# Side-chain replacements in a minibinder against a retropepsin domain

The target is a retropepsin domain-containing protein from Bacteroidetes bacterium RIFCSPLOWO2_12_FULL_37_12. The site spans several strands, neighboring loops and a helical segment, and faces a 72-residue helical binder.

Target sequence: MKPVIPVKIISLNNTTSEVNAVFDTGSYYTIIRTDKLPPDTQIIKNHKTFRTANKQGGLTIFGETILIIQIGKKRVDDKVLVSAELGSEMLIGAKTMQSWDISIINTNGKTKINVAHDMRDPEITEVD

Starting binder: QSELERLLRRVMYYMSKDRWEKAVRIFRYAPRVFKRADLSPEERYRFAHILYHLQDMFKENYGDVDLSFRFQ

A model of the two together, with the target as the first chain:
């Protein structure tokens, strides 16, 4: 079962939304459902090169943006694809997790998300 | 709102309007604005990462933008 936690999404326009994000190593790209974008989020709708050849899991990709993703007290960022066809509100993909050393930790029946590259607090929190 | 944040908003705005030449002219100031920004280490890392994403978007949609970024 893939972890789902609430996260705050912050656009470069400083608008926000809150979404339930699924952490999914089976998806390379991070994808947000169109209706869950913060208000007035700037979207690049470019079909010139990779969008027509690059369906993500059979989803039509409307565009891309840059979002700050606040996970607890930690903030990460990535390029995020936008799709109206996404079944969940947001998928956080392997690329984002690799860029920020985000790992899924399962101990004693509890699942936690560890964000290692957020420099606000330099200590890496070990779950055990 | 910091000078760097305003620059990023303007770059994204013009990119979203398919105004790539305008966006790149603004984006060329990013190294200077980033260098003088009063940023915490966390902010410096995050904004550097955002700037690399913008550079990749320029490569994908406009052309190679050689800015000699130094985001250290």
């Amino acid at each position: 079962m893939k972890p789902v936690i609430p996260v705050k999404i912050i656009s470069l326009n400083n608008t926000t939304s809150e979404v339930n994000a699924v952490f999914d190593t089976g998806s390379y790209y991070t994808i947000i459902r169109t209706d869950k974008l913060p208000p007035d989020t700037q979207i690049i709708k470019n079909h010139k090169t990779f969008r027509t050849a690059n369906k993500q899991g059979g989803l039509t990709i409307f565009g891309e943006t840059i979002l700050i993703i606040q996970i607890g007290k930690k903030r990460v960022d990535d390029k995020v694809l936008v799709s109206a066809e996404l079944g969940s509100e947001m998928l956080i993909g392997a690329k984002t997790m690799q860029s920020w050393d985000i790992s899924i930790i399962n101990t004693n029946g509890k699942t936690k998300i560890n964000v290692a590259h957020d420099m606000r607090d330099p200590e890496i929190t070990e779950v055990d | 709102q910091s000078e760097l944040e305003r620059l990023l908003r303007r770059v994204m705005y013009y990119m979203s309007k398919d105004r790539w030449e305008k966006a790149v002219r603004i984006f060329r100031y990013a190294p200077r604005v980033f260098k003088r920004a009063d940023l915490s280490p966390e902010e410096r890392y995050r904004f550097a990462h955002i700037l690399y994403h913008l550079q990749d978007m320029f490569k994908e949609n406009y052309g190679d933008v050689d800015l000699s970024f130094r985001f250290q």

All structures and outcomes are computed, not measured in an assay. Each candidate is built from and compared with the baseline, the best design so far. Three-letter residue names refer to the target unless marked as the binder's.

## 1. Positions 15 and 45

M15L and Y45R together boost predicted binding and are carried forward. In helix 1, leucine keeps methionine's packing on Ile44. In helix 3, tyrosine lay against Trp100, His117 and Met119, whereas arginine hydrogen-bonds to His117. The pose shifts and binder Ser16 gains a hydrogen bond to Gln42, so neither replacement earns sole credit.

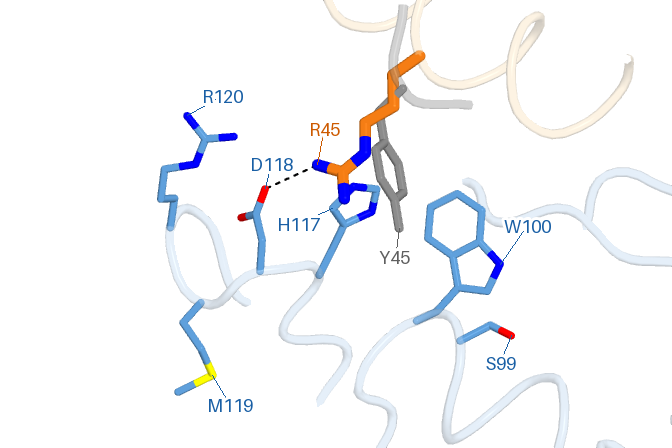
Y45R near Trp100, His117 and Met119, with the old side chain gray, the new one orange and target residues blue. Each close-up shows one of several predicted models, with close polar atoms joined by dashes; the text counts only contacts that most of the models share.

## 2. Positions 45, 53 and 62

The binder receives R45H, H53F and Y62R, and predicted binding is severely impaired. No reliable pose emerges. Phenylalanine cannot reproduce binder His53's hydrogen bond to Asp77, and histidine shortens the reach toward His117; either may contribute. Position 62 had only grazed Lys48.

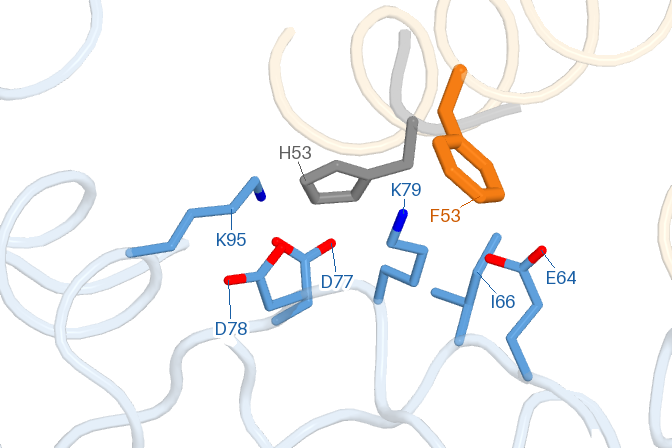
H53F near Ile66, Asp77 and Asp78.

## 3. Positions 13 and 20

Y13Q with W20N is predicted to reduce affinity greatly. Position 13 remains marginal to Gln42. In helix 2, tryptophan covered Ile44 and His47, while the small, polar asparagine makes no lasting contact, making this the likelier cause.

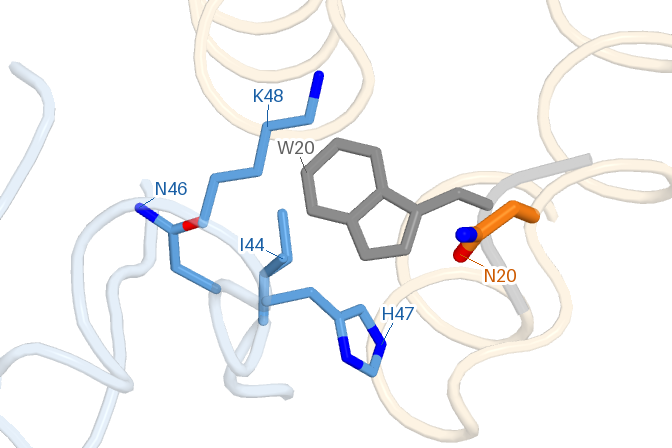
W20N near Ile44 and His47.

## 4. Positions 49 and 61

With H49S and N61L, modelled engagement of the target wanes. Serine trades histidine's packing on Asp77 for a hydrogen bond and stays against Trp100. Leucine rests on Asn46 and loses asparagine's hydrogen bond to His47. Binder Trp20 also leaves Ile44, and these losses may outweigh the new bond.

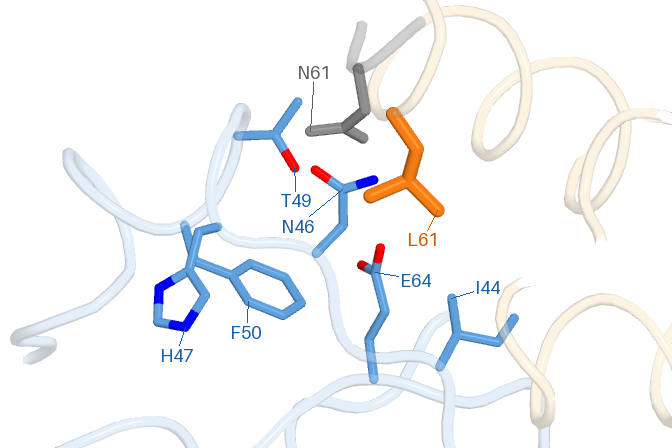
N61L near Asn46 and His47.

## 5. Positions 18 and 60

D18G and E60R sharply reduce predicted binding. Glycine removes a binder loop's contact with Asn46 and may loosen that loop. Arginine turns a salt bridge with Lys79 into a pairing of like charges, and binder Ser16 loses its bond to Gln42. The contributions cannot be separated.

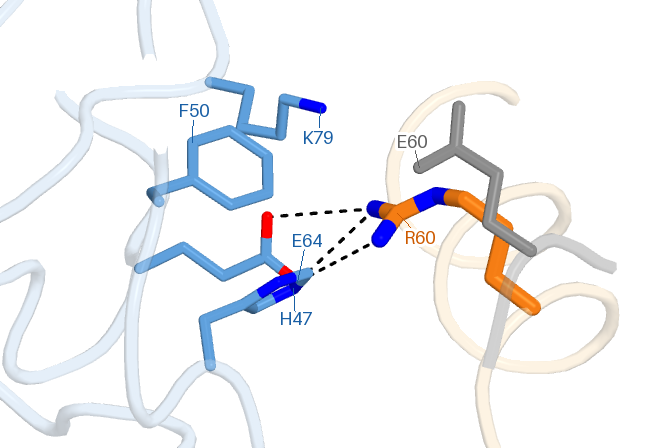
E60R near Glu64 and Lys79.

## 6. Positions 12 and 18

M12Y and D18N bring a large predicted impairment, with no dependable pose. Flexible methionine nestled among Leu12, Gln42 and Ile44, where a rigid ring may fit poorly. The simultaneous loss of charge beside Asn46 could also matter.

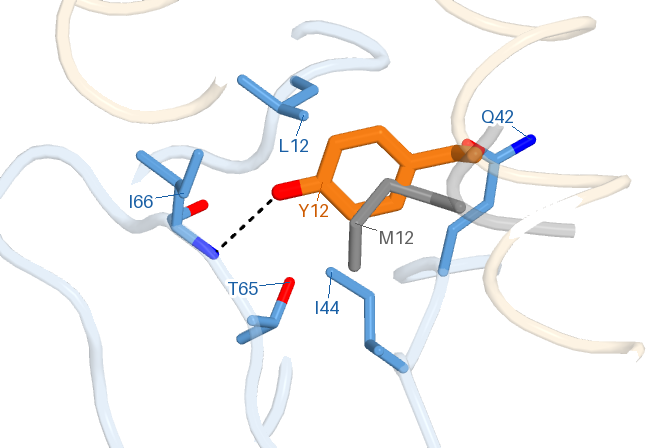
M12Y near Leu12, Gln42 and Ile44.

## 7. Positions 16 and 60

Relative to the baseline, S16W with E60R is expected to lower affinity drastically. The binder cannot be placed with certainty. Tryptophan may crowd Gln42, to which the small serine was hydrogen-bonded, and the glutamate that paired with Lys79 is also gone.

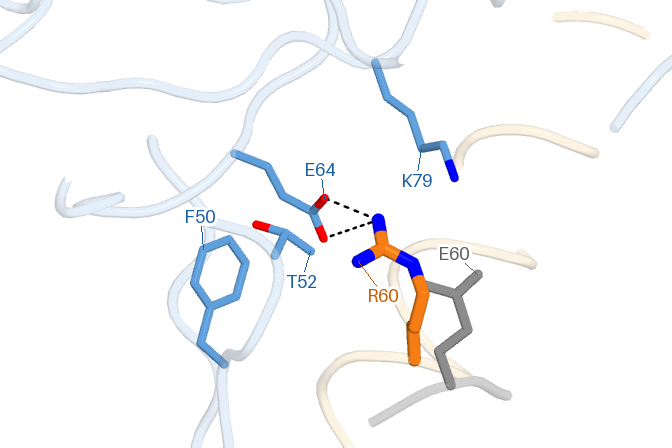
E60R near Glu64 and Lys79.

## 8. Positions 45, 46 and 60

Computed engagement falls steeply with R45K, R46K and E60Q. Position 45 exchanges its His117 hydrogen bond for packing on Pro122, and position 46 moves from the like-charged Arg75 to Met119. Glutamine scarcely reaches Lys79. Keeping a positive charge apparently does not preserve arginine's contacts.

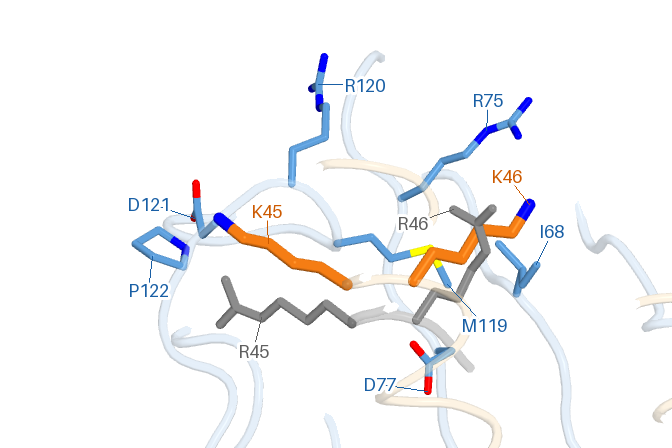
R45K and R46K near Arg75, Met119 and Pro122.

## 9. Positions 20 and 49

W20S and H49W weaken predicted binding severely, leaving the pose unresolved. Serine is probably too small to cover Ile44 and His47, while tryptophan may overfill the space histidine occupied beside Asp77 and Trp100.

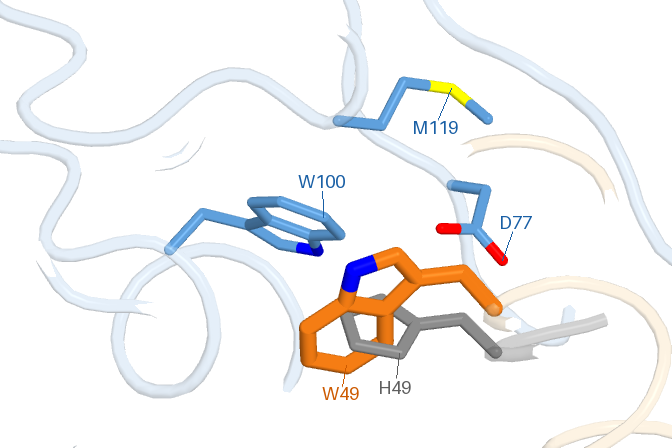
H49W near Asp77 and Trp100.

## 10. Positions 45 and 57

R45I and M57L are introduced, and a large predicted loss follows. Isoleucine packs on Met119 but cannot hydrogen-bond to His117. Leucine retains methionine's contacts with Glu64, Ile66 and Lys79 but not Ile44. A new salt bridge from binder Glu42 to Arg120 evidently does not compensate.

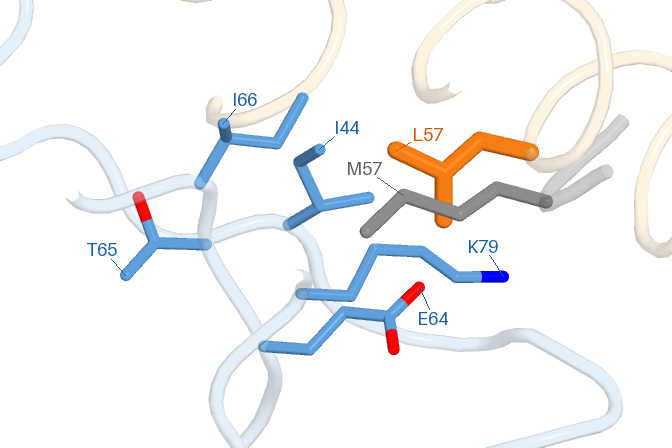
M57L near Ile44, Glu64, Ile66 and Lys79.

## 11. Positions 46 and 61

R46K with N61S is predicted to reduce affinity. Lysine again settles on Met119, away from Arg75, and serine hydrogen-bonds to Asn46 instead of His47. Binder Arg45 gains a bond to the Arg120 backbone, but binder Ile50 leaves Ile66, a hydrophobic loss that may explain the decline.

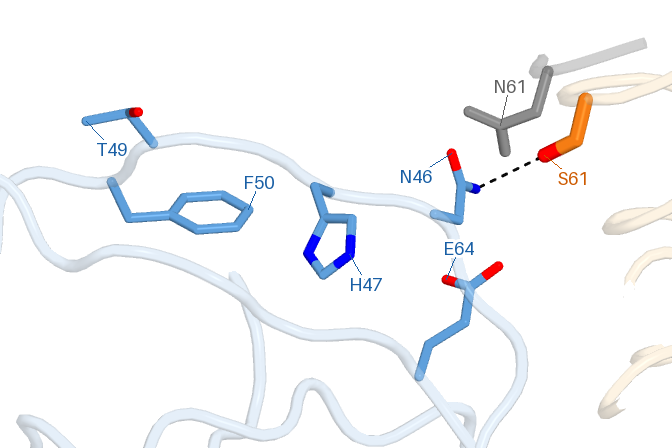
N61S near Asn46 and His47.

## 12. Positions 41, 49 and 53

With P41R, H49S and H53N, modelled engagement intensifies, and all three enter the baseline. Where proline made no persistent contact, arginine forms a salt bridge with Asp118, although Arg120 is close. Serine and asparagine both hydrogen-bond to Asp77, as does the backbone of binder Ile50. Binder Arg45 now reaches Trp100 and the Ser99 backbone.

Replacing two histidines with smaller donors may let helix 3 seat better. However, H49S also appeared in the weaker candidate 4, so the gain belongs to the combination.

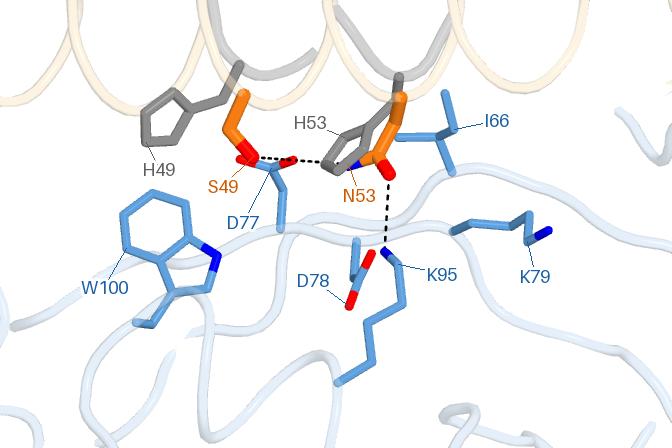
H53N and H49S near Asp77, Asp78 and Trp100.

## 13. Positions 12, 45 and 61

M12D, R45W and N61D greatly reduce predicted binding, and no credible pose remains. Aspartate at 12 would put a charge against hydrophobic Leu12 and Ile44, while tryptophan may not reproduce arginine's bond to the Ser99 backbone. Position 61 had only glancing contacts.

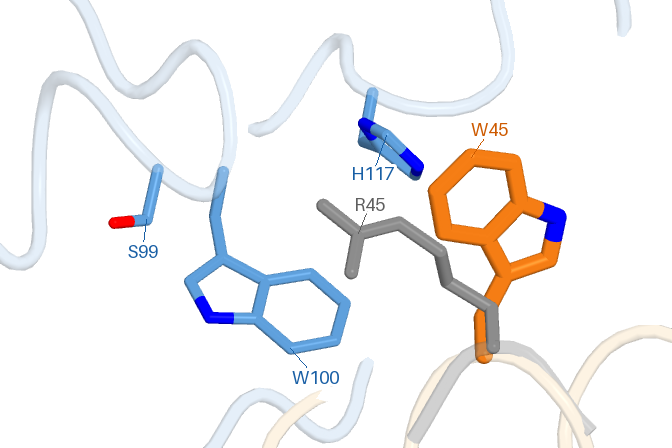
R45W, laid onto the earlier design's pose, near Ser99, Trp100 and His117.

## 14. Positions 15 and 45

After L15E and R45H, predicted binding is heavily impaired and the pose is uncertain. Glutamate is a poor chemical match for Ile44, where leucine packed. Histidine may be too short to span Ser99, Trp100 and His117.

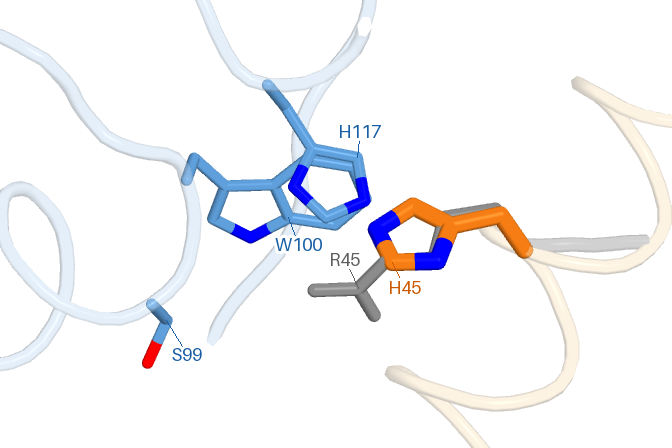
R45H, laid onto the earlier design's pose, near Ser99, Trp100 and His117.

## 15. Positions 13 and 57

Y13F with M57F is expected to lower affinity substantially. Position 13 loses a backbone hydrogen bond to Gln42, and the ring at 57 misses Ile66. The binder's links from Arg41 to Asp118 and from Arg45 to Ser99 also break, suggesting disturbance along helix 3.

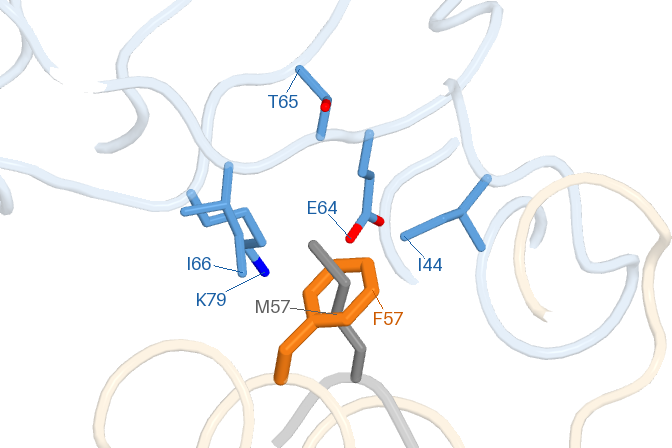
M57F near Ile44, Glu64, Ile66 and Lys79.

## 16. Positions 15 and 16

Computed engagement drops sharply with L15F and S16K, which yield no trustworthy pose. Both enlarge side chains that already touched the target, at Ile44 and Gln42 respectively, so crowding is plausible.

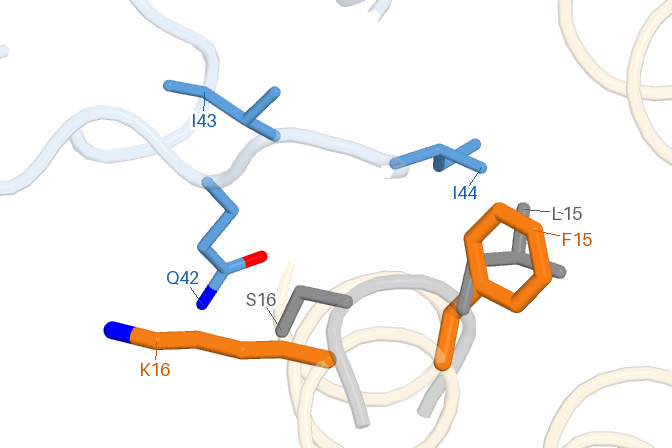
S16K and L15F near Gln42, Ile43 and Ile44.

## 17. Positions 13, 16 and 41

Y13F, S16G and R41H reduce predicted binding. Positions 13 and 16 now merely brush Gln42, and glycine may destabilize helix 1. The shorter, largely neutral histidine gives up the Asp118 salt bridge, while binder Arg45 loses Ser99 and Trp100.

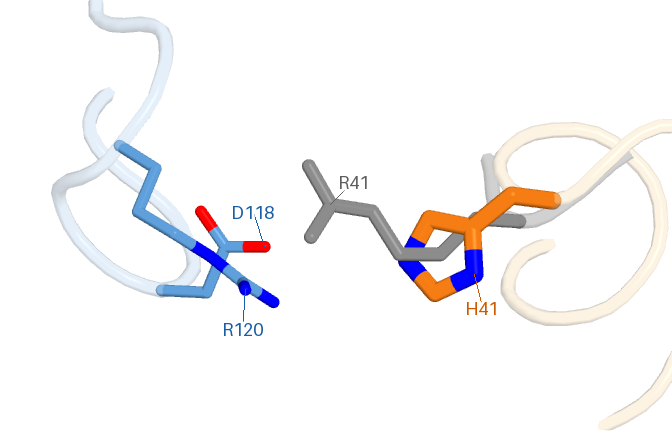
R41H near Asp118 and Arg120.

## 18. Positions 13 and 60

Y13K and E60R enhance predicted binding and are retained. The local contacts do not explain this: lysine loses the backbone bond to Gln42, and arginine replaces the Lys79 salt bridge with a like-charge pairing. The benefit may arise elsewhere, as binder Arg46 trades proximity to Arg75's charge for packing on Trp100 and binder Asn53 hydrogen-bonds to Asp78. E60R accompanied losses in candidates 5 and 7, so its effect alone is unknown.

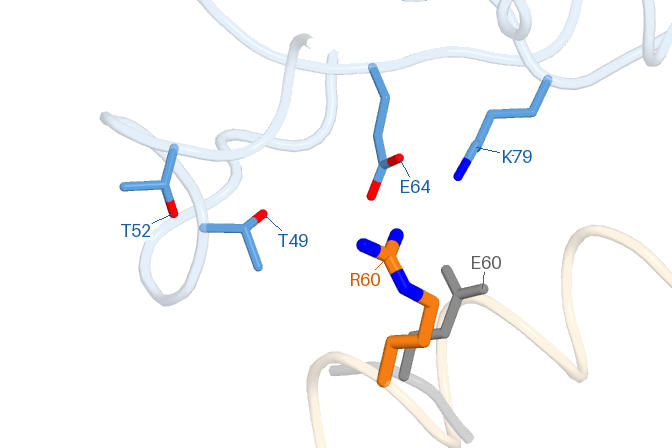
E60R near Glu64 and Lys79.

## The final design and the target's preferences

Candidate 18 is the best overall, with a confidently modelled interface and predicted binding far stronger than the start. It carries Y13K, M15L, P41R, Y45R, H49S, H53N and E60R.

Final binder: QSELERLLRRVMKYLSKDRWEKAVRIFRYAPRVFKRADLSREERRRFASILYNLQDMFKRNYGDVDLSFRFQ

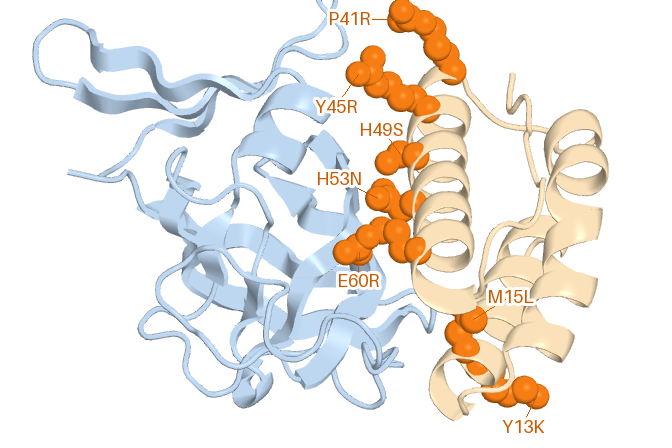
The final complex, with the target pale blue, the binder pale orange and side chains that differ from the start as orange spheres.

Although no replacement is tested alone, the predictions favor hydrophobic cover for Ile44 and Ile66, supplied by the binder's Met12, Leu15, Trp20, Ile50, Leu54 and Met57. They favor compact hydrogen-bond donors, binder Ser49 and Asn53, facing Asp77 and Asp78. They also favor arginine at 45, reaching Ser99, Trp100 and His117, with another at 46 against Trp100. Arginine at 41 belongs to a favorable combination, though its salt bridge is absent from the final model.

The predictions argue against charge at binder positions 12 and 15, small residues at 20, large ones at 16, and new bulky rings at 12, 15, 49, 53 or 57. Every candidate that replaces binder Arg45 fares much worse. Positions 13 and 60 appear to depend on context, and a salt bridge to Lys79 is not required in the best model.